# Fitting a minibinder to a bacterial RidA family protein

The target was a RidA family protein from Pseudoalteromonas prydzensis, and the starting binder was an 89-residue miniprotein.

Target sequence: MSGITSEETTFEKQIDDIYSTIKKILADYNVGTDAIVKEVIFTTDIEKLKAFIPTRKAHFSDKYPSSSWVEVKRLWSKSHLLEVEVVVVLP

Starting binder: GIKVELLEEDENGNKVYSVQAENATPAEVLAALREALAEPYLKEIEKVLKELKEGKVVRRTARSGDRTATIIFLKEDGILYINVRIRKN

Modelled complex:
Amino acid sequence: MSGITSEETTFEKQIDDIYSTIKKILADYNVGTDAIVKEVIFTTDIEKLKAFIPTRKAHFSDKYPSSSWVEVKRLWSKSHLLEVEVVVVLP
Amino acid sequence: GIKVELLEEDENGNKVYSVQAENATPAEVLAALREALAEPYLKEIEKVLKELKEGKVVRRTARSGDRTATIIFLKEDGILYINVRIRKN
């Protein structure tokens, strides 16, 4: 099952777009990012993902999920710079 | 040490910088950024660095001319991370 990706043109914009999409999905379940217990991030550029730590973490409150990062040669589309899968616990 | 990197720049001059600093004073961080960033952005960074707490994400904005910077700070495990996103208004 594929995770969430973005067609935005830059790494930073893809991060913001992906996490905005995740938040919209969570809102459909009446939960926020605190419900995320695990994420896996696939990226074509792990050093860039590291450089954007503040940008990514700004999407969360004060609770961060366990996060695993995997660098891959490419994702489904060449335009995809990262893909995020999350595990959510619902009340 | 202090690492400053221009991560992204587009045809409109929009930019994103990354700063990672370890074992560095606020003054040293500001000195490393002086040639890259406009003074209003540096002043905002200075204010935040005086009060930044371990584990807290802080987001600020500052305007210089026709450009606005969004500046996101995080201090975690003794490392200071800053992303500076500069976009035309």
């Amino acid at each position: 099952m594929s995770g969430i990706t973005s067609e935005e043109t830059t790494f930073e914009k893809q991060i913001d777009d992906i996490y905005s999409t995740i938040k919209k999905i969570l809102a459909d379940y009446n939960v926020g990012t605190d419900a995320i217990v695990k994420e896996v991030i696939f990226t074509t550029d792990i050093e860039k993902l590291k450089a954007f730590i503040p940008t990514r973490k700004a999407h969360f409150s004060d609770k961060y999920p366990s996060s695993s990062w995997v660098e891959v040669k490419r994702l489904w589309s060449k335009s995809h710079l990262l893909e995020v899968e999350v595990v959510v616990v619902l009340p | 040490g202090i690492k400053v990197e221009l991560l992204e720049e587009d045809e409109n001059g929009n930019k994103v910088y990354s700063v990672q600093a370890e074992n560095a004073t606020p003054a040293e961080v500001l000195a490393a950024l002086r040639e890259a960033l406009a003074e209003p952005y540096l002043k905002e960074i200075e204010k935040v660095l005086k009060e930044l707490k371990e584990g807290k994400v802080v987001r600020r904005t500052a305007r210089s001319g026709d450009r606005t910077a969004t500046i996101i700070f995080l201090k975690e495990d003794g490392i200071l991370y800053i992303n500076v996103r500069i976009r035309k208004n």

The site was mostly helical. One stretch of the target, from loop residue Thr10 to Asp16, offered polar and charged groups, while another, from Lys48 to Ala58, placed Phe52, Ile53 and Pro54 between lysines. The binder faced it mainly with β-strands.

All structures and binding outcomes here were estimated by computation, and none was measured. Each step made one replacement in the incumbent, the best design up to that point.

## 1. I72R

In the binder's fourth strand, Ile72 lay against the target's Pro54 and Ala58. With arginine there, the design scored far below the incumbent.

Arg72 kept the Pro54 contact and formed a salt bridge with the target's Glu12, but left Ala58. Nearby, the binder's Asn83 lost its hold on Phe52 and the Thr55 backbone, and Arg85 lost its salt bridge to Asp16. The new charge pair probably could not repay that disruption.

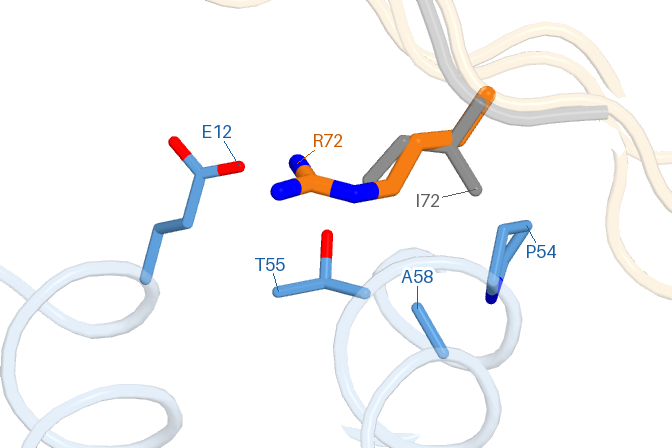
The I72R replacement near Glu12, Pro54 and Ala58, with the old side chain in gray, the new one in orange and target residues in blue. In every panel, a dashed line is a polar contact in that particular model; the description keeps to bonds found in a majority of the models.

## 2. N83A

Asn83, in the binder's fifth strand, hydrogen-bonded to the target's Thr55 and to the backbone at Ala51 and Thr55, while touching Phe52 and Pro54. The alanine variant ranked far worse.

No reliable complex could be modelled. A methyl group cannot reproduce an amide's hydrogen bonds, which suggests that they helped anchor the binder.

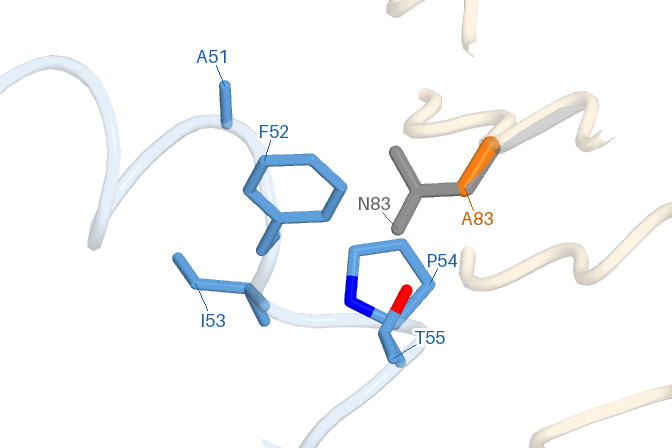
N83A beside target residues Ala51 to Thr55.

## 3. E8L

Glu8, in the binder's first strand, formed a salt bridge with the target's Lys48 and hydrogen bonds to Thr10 and the backbone of Phe11 and Glu12. It also touched Phe52 and sat near Glu12's negative charge. Leucine left predicted binding about the same, and the incumbent stayed.

Leu8 touched only Thr10, and contacts elsewhere with Ala51, Ala58 and Glu12 disappeared. Relief from charge repulsion may have offset these losses, but the contacts alone do not explain the tie.

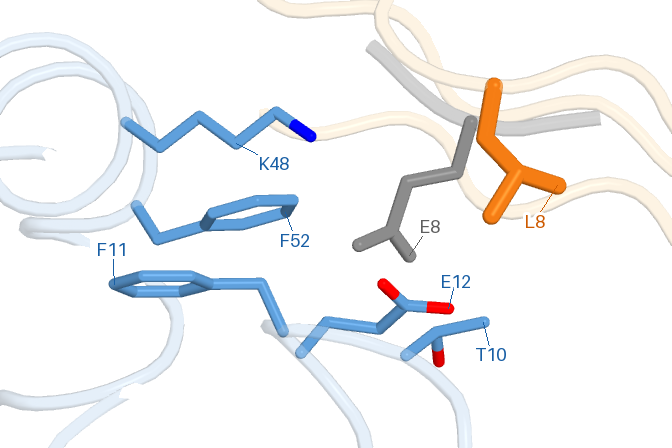
E8L among the target's Thr10, Phe11, Glu12, Lys48 and Phe52.

## 4. N83F

Phenylalanine replaced the binder's Asn83, whose amide bridged the target's Ala51 and Thr55. The result was a much poorer predicted binder.

Its placement on the target was uncertain. Although Phe52 and Pro54 are nonpolar neighbors, the ring was probably too bulky, and it could not supply the amide's hydrogen bonds.

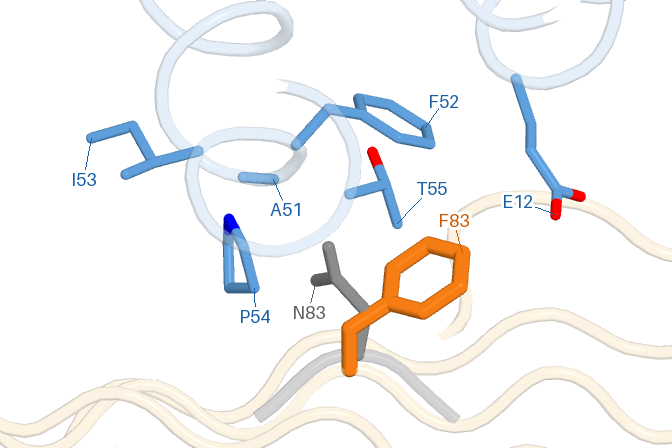
N83F with the target's Glu12 and Ala51 to Thr55.

## 5. N83K

Next, lysine took the place of Asn83 and its bonds to the target's Ala51 and Thr55. This was predicted to diminish binding sharply.

The prediction settled on no dependable arrangement. Lysine can donate hydrogen bonds, but its long, charged side chain seems ill suited to a snug spot against the target's backbone.

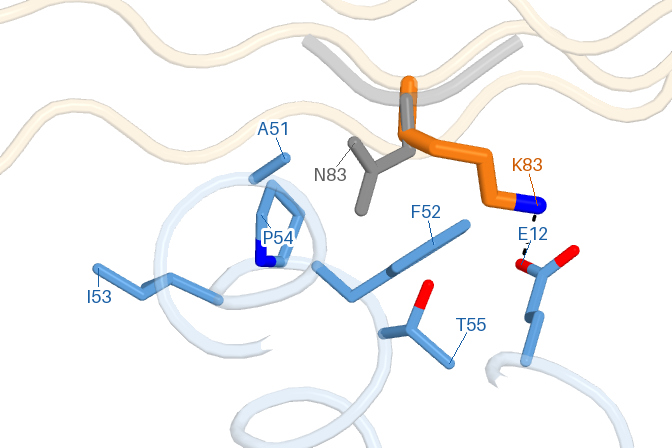
K83 replacing asparagine (N83K) near the target's Glu12, Ala51, Phe52 and Thr55.

## 6. Q20S

Gln20, in the binder's second strand, only grazed the target's Lys50 and Ala51. The serine variant scored level with the incumbent and was not kept.

Ser20 made no lasting contact, while the binder's Ser18 gained a hydrogen bond to the Ala51 backbone. This position at the rim apparently contributed little with either residue.

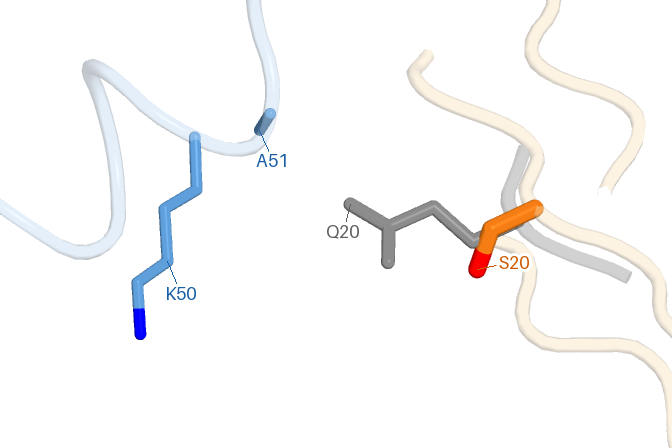
Q20S next to the target's Lys50 and Ala51.

## 7. N83E

The binder's Asn83, hydrogen-bonded to Ala51 and Thr55 of the target, became glutamate. The design fell far below the incumbent in score.

There was no trustworthy model of the complex. Glutamate is longer than asparagine, and its carboxylate cannot donate hydrogen bonds, so it probably faced backbone oxygens it could not satisfy.

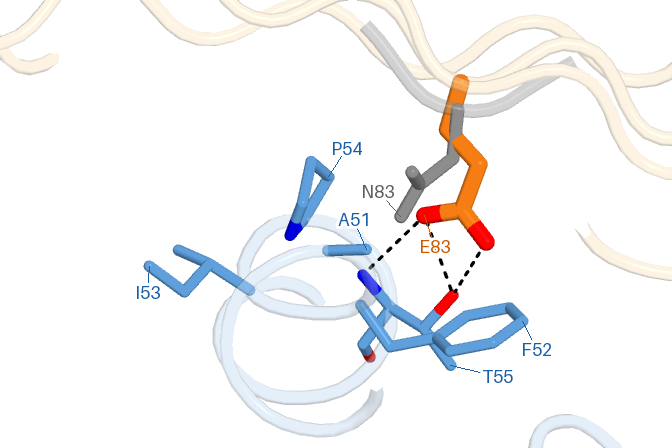
N83E alongside the target's Ala51 to Thr55.

## 8. E8K

This replacement reversed the charge of the binder's Glu8, which paired with the target's Lys48 and bonded to the backbone at Phe11 and Glu12. Lysine ranked far worse.

The binder could not be placed with confidence. Since leucine had been tolerated, losing the acid was unlikely to be the whole cause. More plausibly, a positive charge clashed with Lys48 and the backbone NH groups.

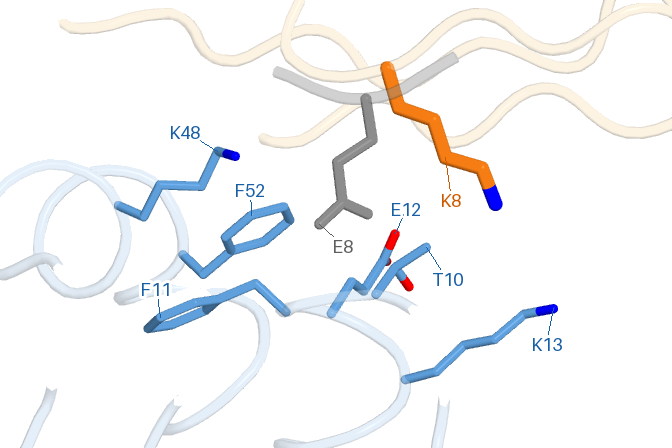
E8K near the target's Thr10 to Lys13, Lys48 and Phe52.

## 9. E76K

Glu76, in the binder's fourth strand, made a salt bridge with the target's Lys57. Swapping in lysine produced a far poorer predicted binder.

No convincing bound structure emerged. The replacement presumably turned attraction into repulsion, though this reversal alone cannot show how much the original salt bridge was worth.

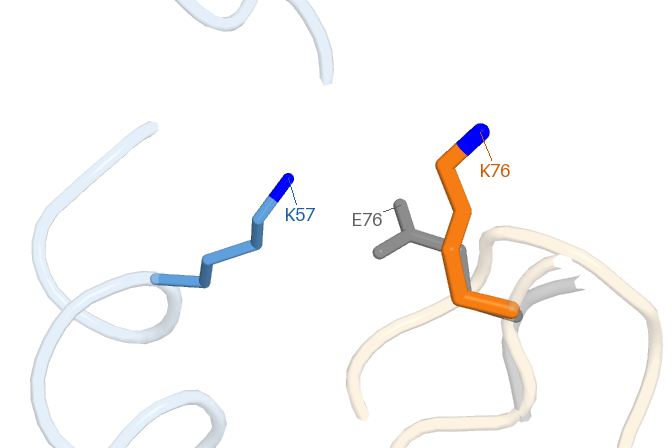
E76K opposite the target's Lys57.

## 10. I72V

Valine shortened the binder's Ile72, which touched the target's Pro54 and Ala58, by one carbon. The variant scored below the incumbent.

Val72 still met Pro54 but no longer reached Ala58. Arginine had lost that contact too, suggesting that the position needed a nonpolar side chain able to cover both.

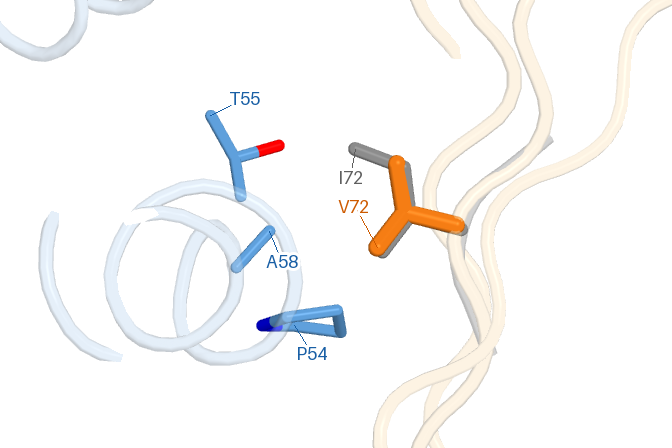
I72V against the target's Pro54, Thr55 and Ala58.

## 11. R85E

In the binder's fifth strand, Arg85 rested on the target's Glu12 and formed salt bridges with both Glu12 and Asp16. Glutamate at this position was predicted to diminish binding.

Glu85 still touched Glu12, now with like charges close together, and the binder's Glu8 lost its hydrogen bond to Thr10. Adding an acid to an acidic patch was the likely cost.

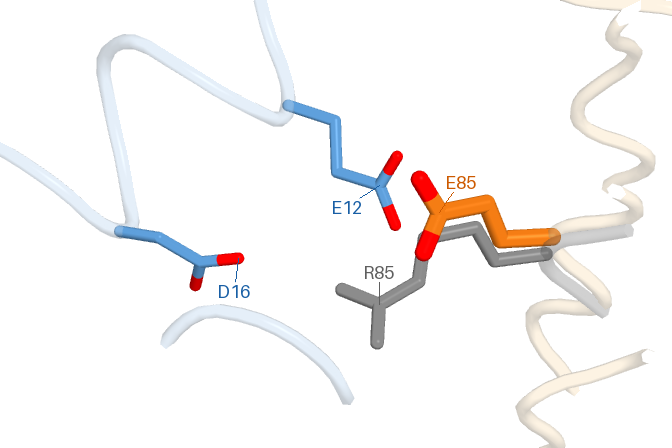
R85E facing the target's Glu12 and Asp16.

## 12. L74I

Leu74, in the binder's fourth strand, sat against the target's Pro54. Its isomer isoleucine ranked better, and this design became the incumbent.

Ile74 retained Pro54 and also touched Lys57. Branching closer to the backbone may have fitted the helix surface more closely, and such β-branched residues generally suit strands.

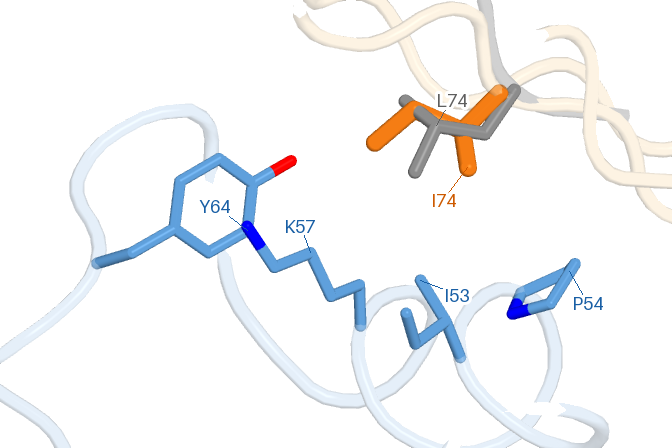
L74I with the target's Ile53, Pro54, Lys57 and Tyr64.

## 13. E8R

With Ile74 carried forward, arginine replaced the binder's Glu8, the partner of the target's Lys48, Thr10 and nearby backbone. The design scored far below the incumbent.

Its binding geometry was unresolved. Both basic residues had now fared much worse than neutral leucine, strengthening the inference that positive charge was unwelcome beside Lys48.

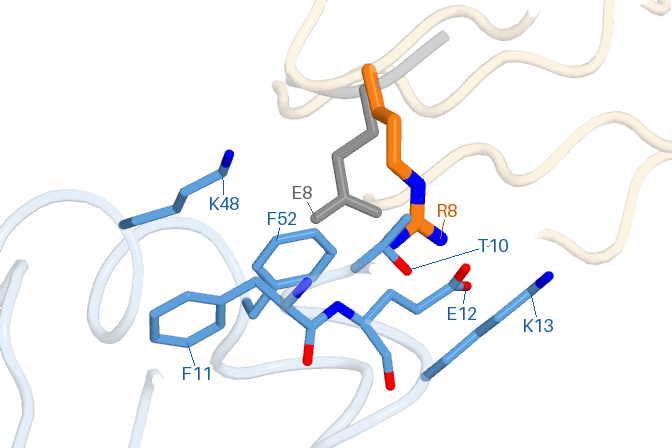
E8R, laid onto the earlier design's pose, near the target's Thr10, Glu12, Lys48 and Phe52.

## 14. N83H

Histidine was tried in place of the binder's Asn83, which linked the target's Ala51 and Thr55. It ranked far worse than the incumbent.

Again the model gave no reliable placement. Histidine can both donate and accept hydrogen bonds, so polarity alone was evidently insufficient. Across all the replacements here, the size and geometry of asparagine's amide appeared to matter.

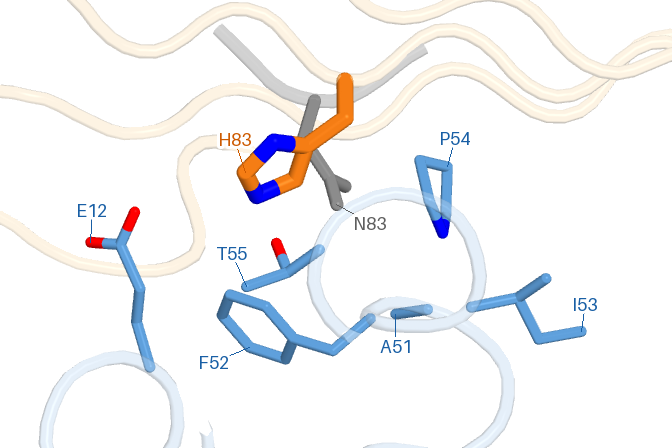
N83H beside the target's Glu12 and Ala51 to Thr55.

## 15. R85Y

Tyrosine replaced the binder's Arg85, which paired with the target's Glu12 and Asp16. The change was predicted to diminish binding greatly.

No well-defined complex resulted, leaving no contacts to interpret. A rigid aromatic ring may have been hard to accommodate where the flexible arginine had fitted.

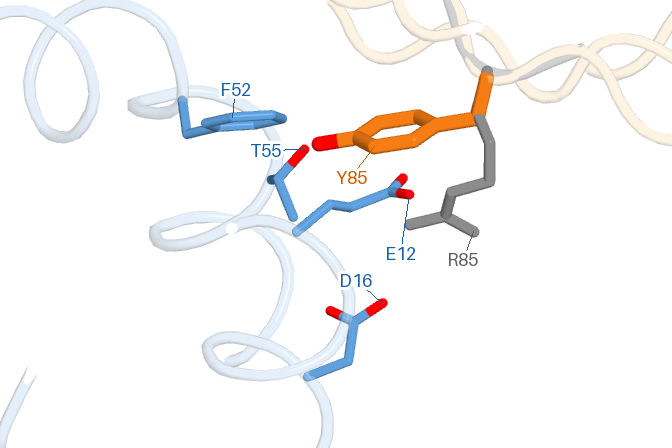
R85Y, laid onto the earlier design's pose, with the target's Glu12, Asp16, Phe52 and Thr55.

## 16. R85S

The binder's Arg85, with its salt bridges to the target's Glu12 and Asp16, was exchanged for serine. This was predicted to boost binding, and the variant became the incumbent.

Ser85 hydrogen-bonded to Glu12, while the binder's Glu8 lost its bond to Thr10. Arginine's salt bridges were therefore dispensable in the model. A small, neutral donor may have engaged Glu12 without glutamate's repulsion or the bulk of tyrosine and arginine.

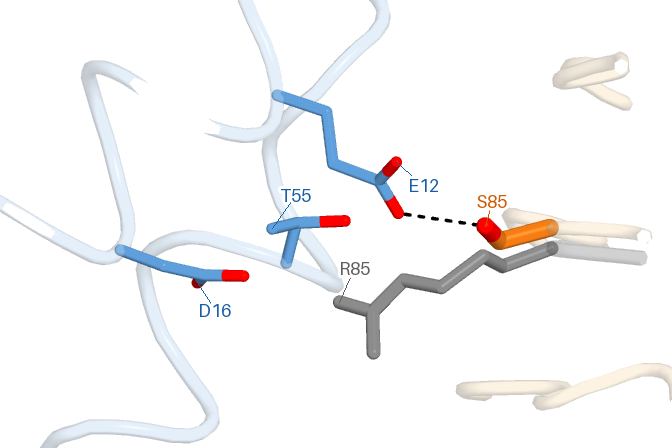
R85S near the target's Glu12, Asp16 and Thr55.

## The resulting design

The best design overall carried L74I/R85S. It ranked far better than the starting binder, and its interface was predicted with confidence.

Final binder: GIKVELLEEDENGNKVYSVQAENATPAEVLAALREALAEPYLKEIEKVLKELKEGKVVRRTARSGDRTATIIFIKEDGILYINVSIRKN

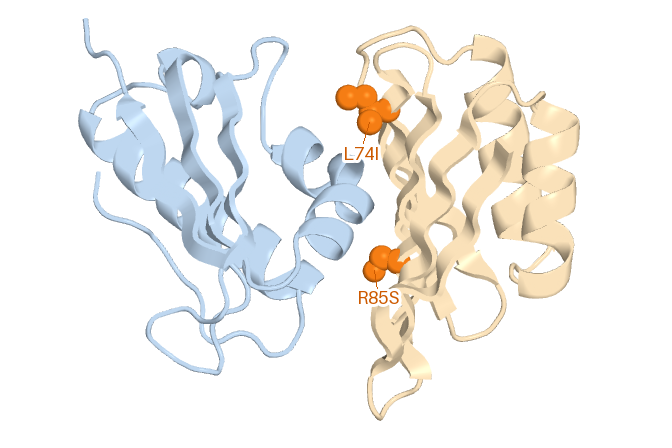
The whole final complex, with the target in pale blue, the binder in pale orange and side chains that differ from the start as orange spheres.

## What this target wants from a binder

The predictions favored asparagine at binder position 83, bonded to the target's Ala51 and Thr55. Smaller, aromatic and charged substitutes all scored far below it. Around the target's Pro54, they favored closely fitting nonpolar residues: isoleucine at 72, reaching Ala58, and at 74, reaching Lys57. The binder's Leu7, Val16, Val57 and Tyr81 added packing along this stretch of the target, but were never varied.

Among the charged contacts, the predictions favored keeping the binder's Glu76 opposite Lys57, and accepted glutamate or leucine at position 8 near Lys48. Facing the target's Glu12, they preferred a small hydrogen-bonding serine at 85, with the binder's untested Arg87 still supplying a salt bridge. They argued against positive charge at 8, 72 or 76, a shorter side chain at 72, and an acid or aromatic ring at 85.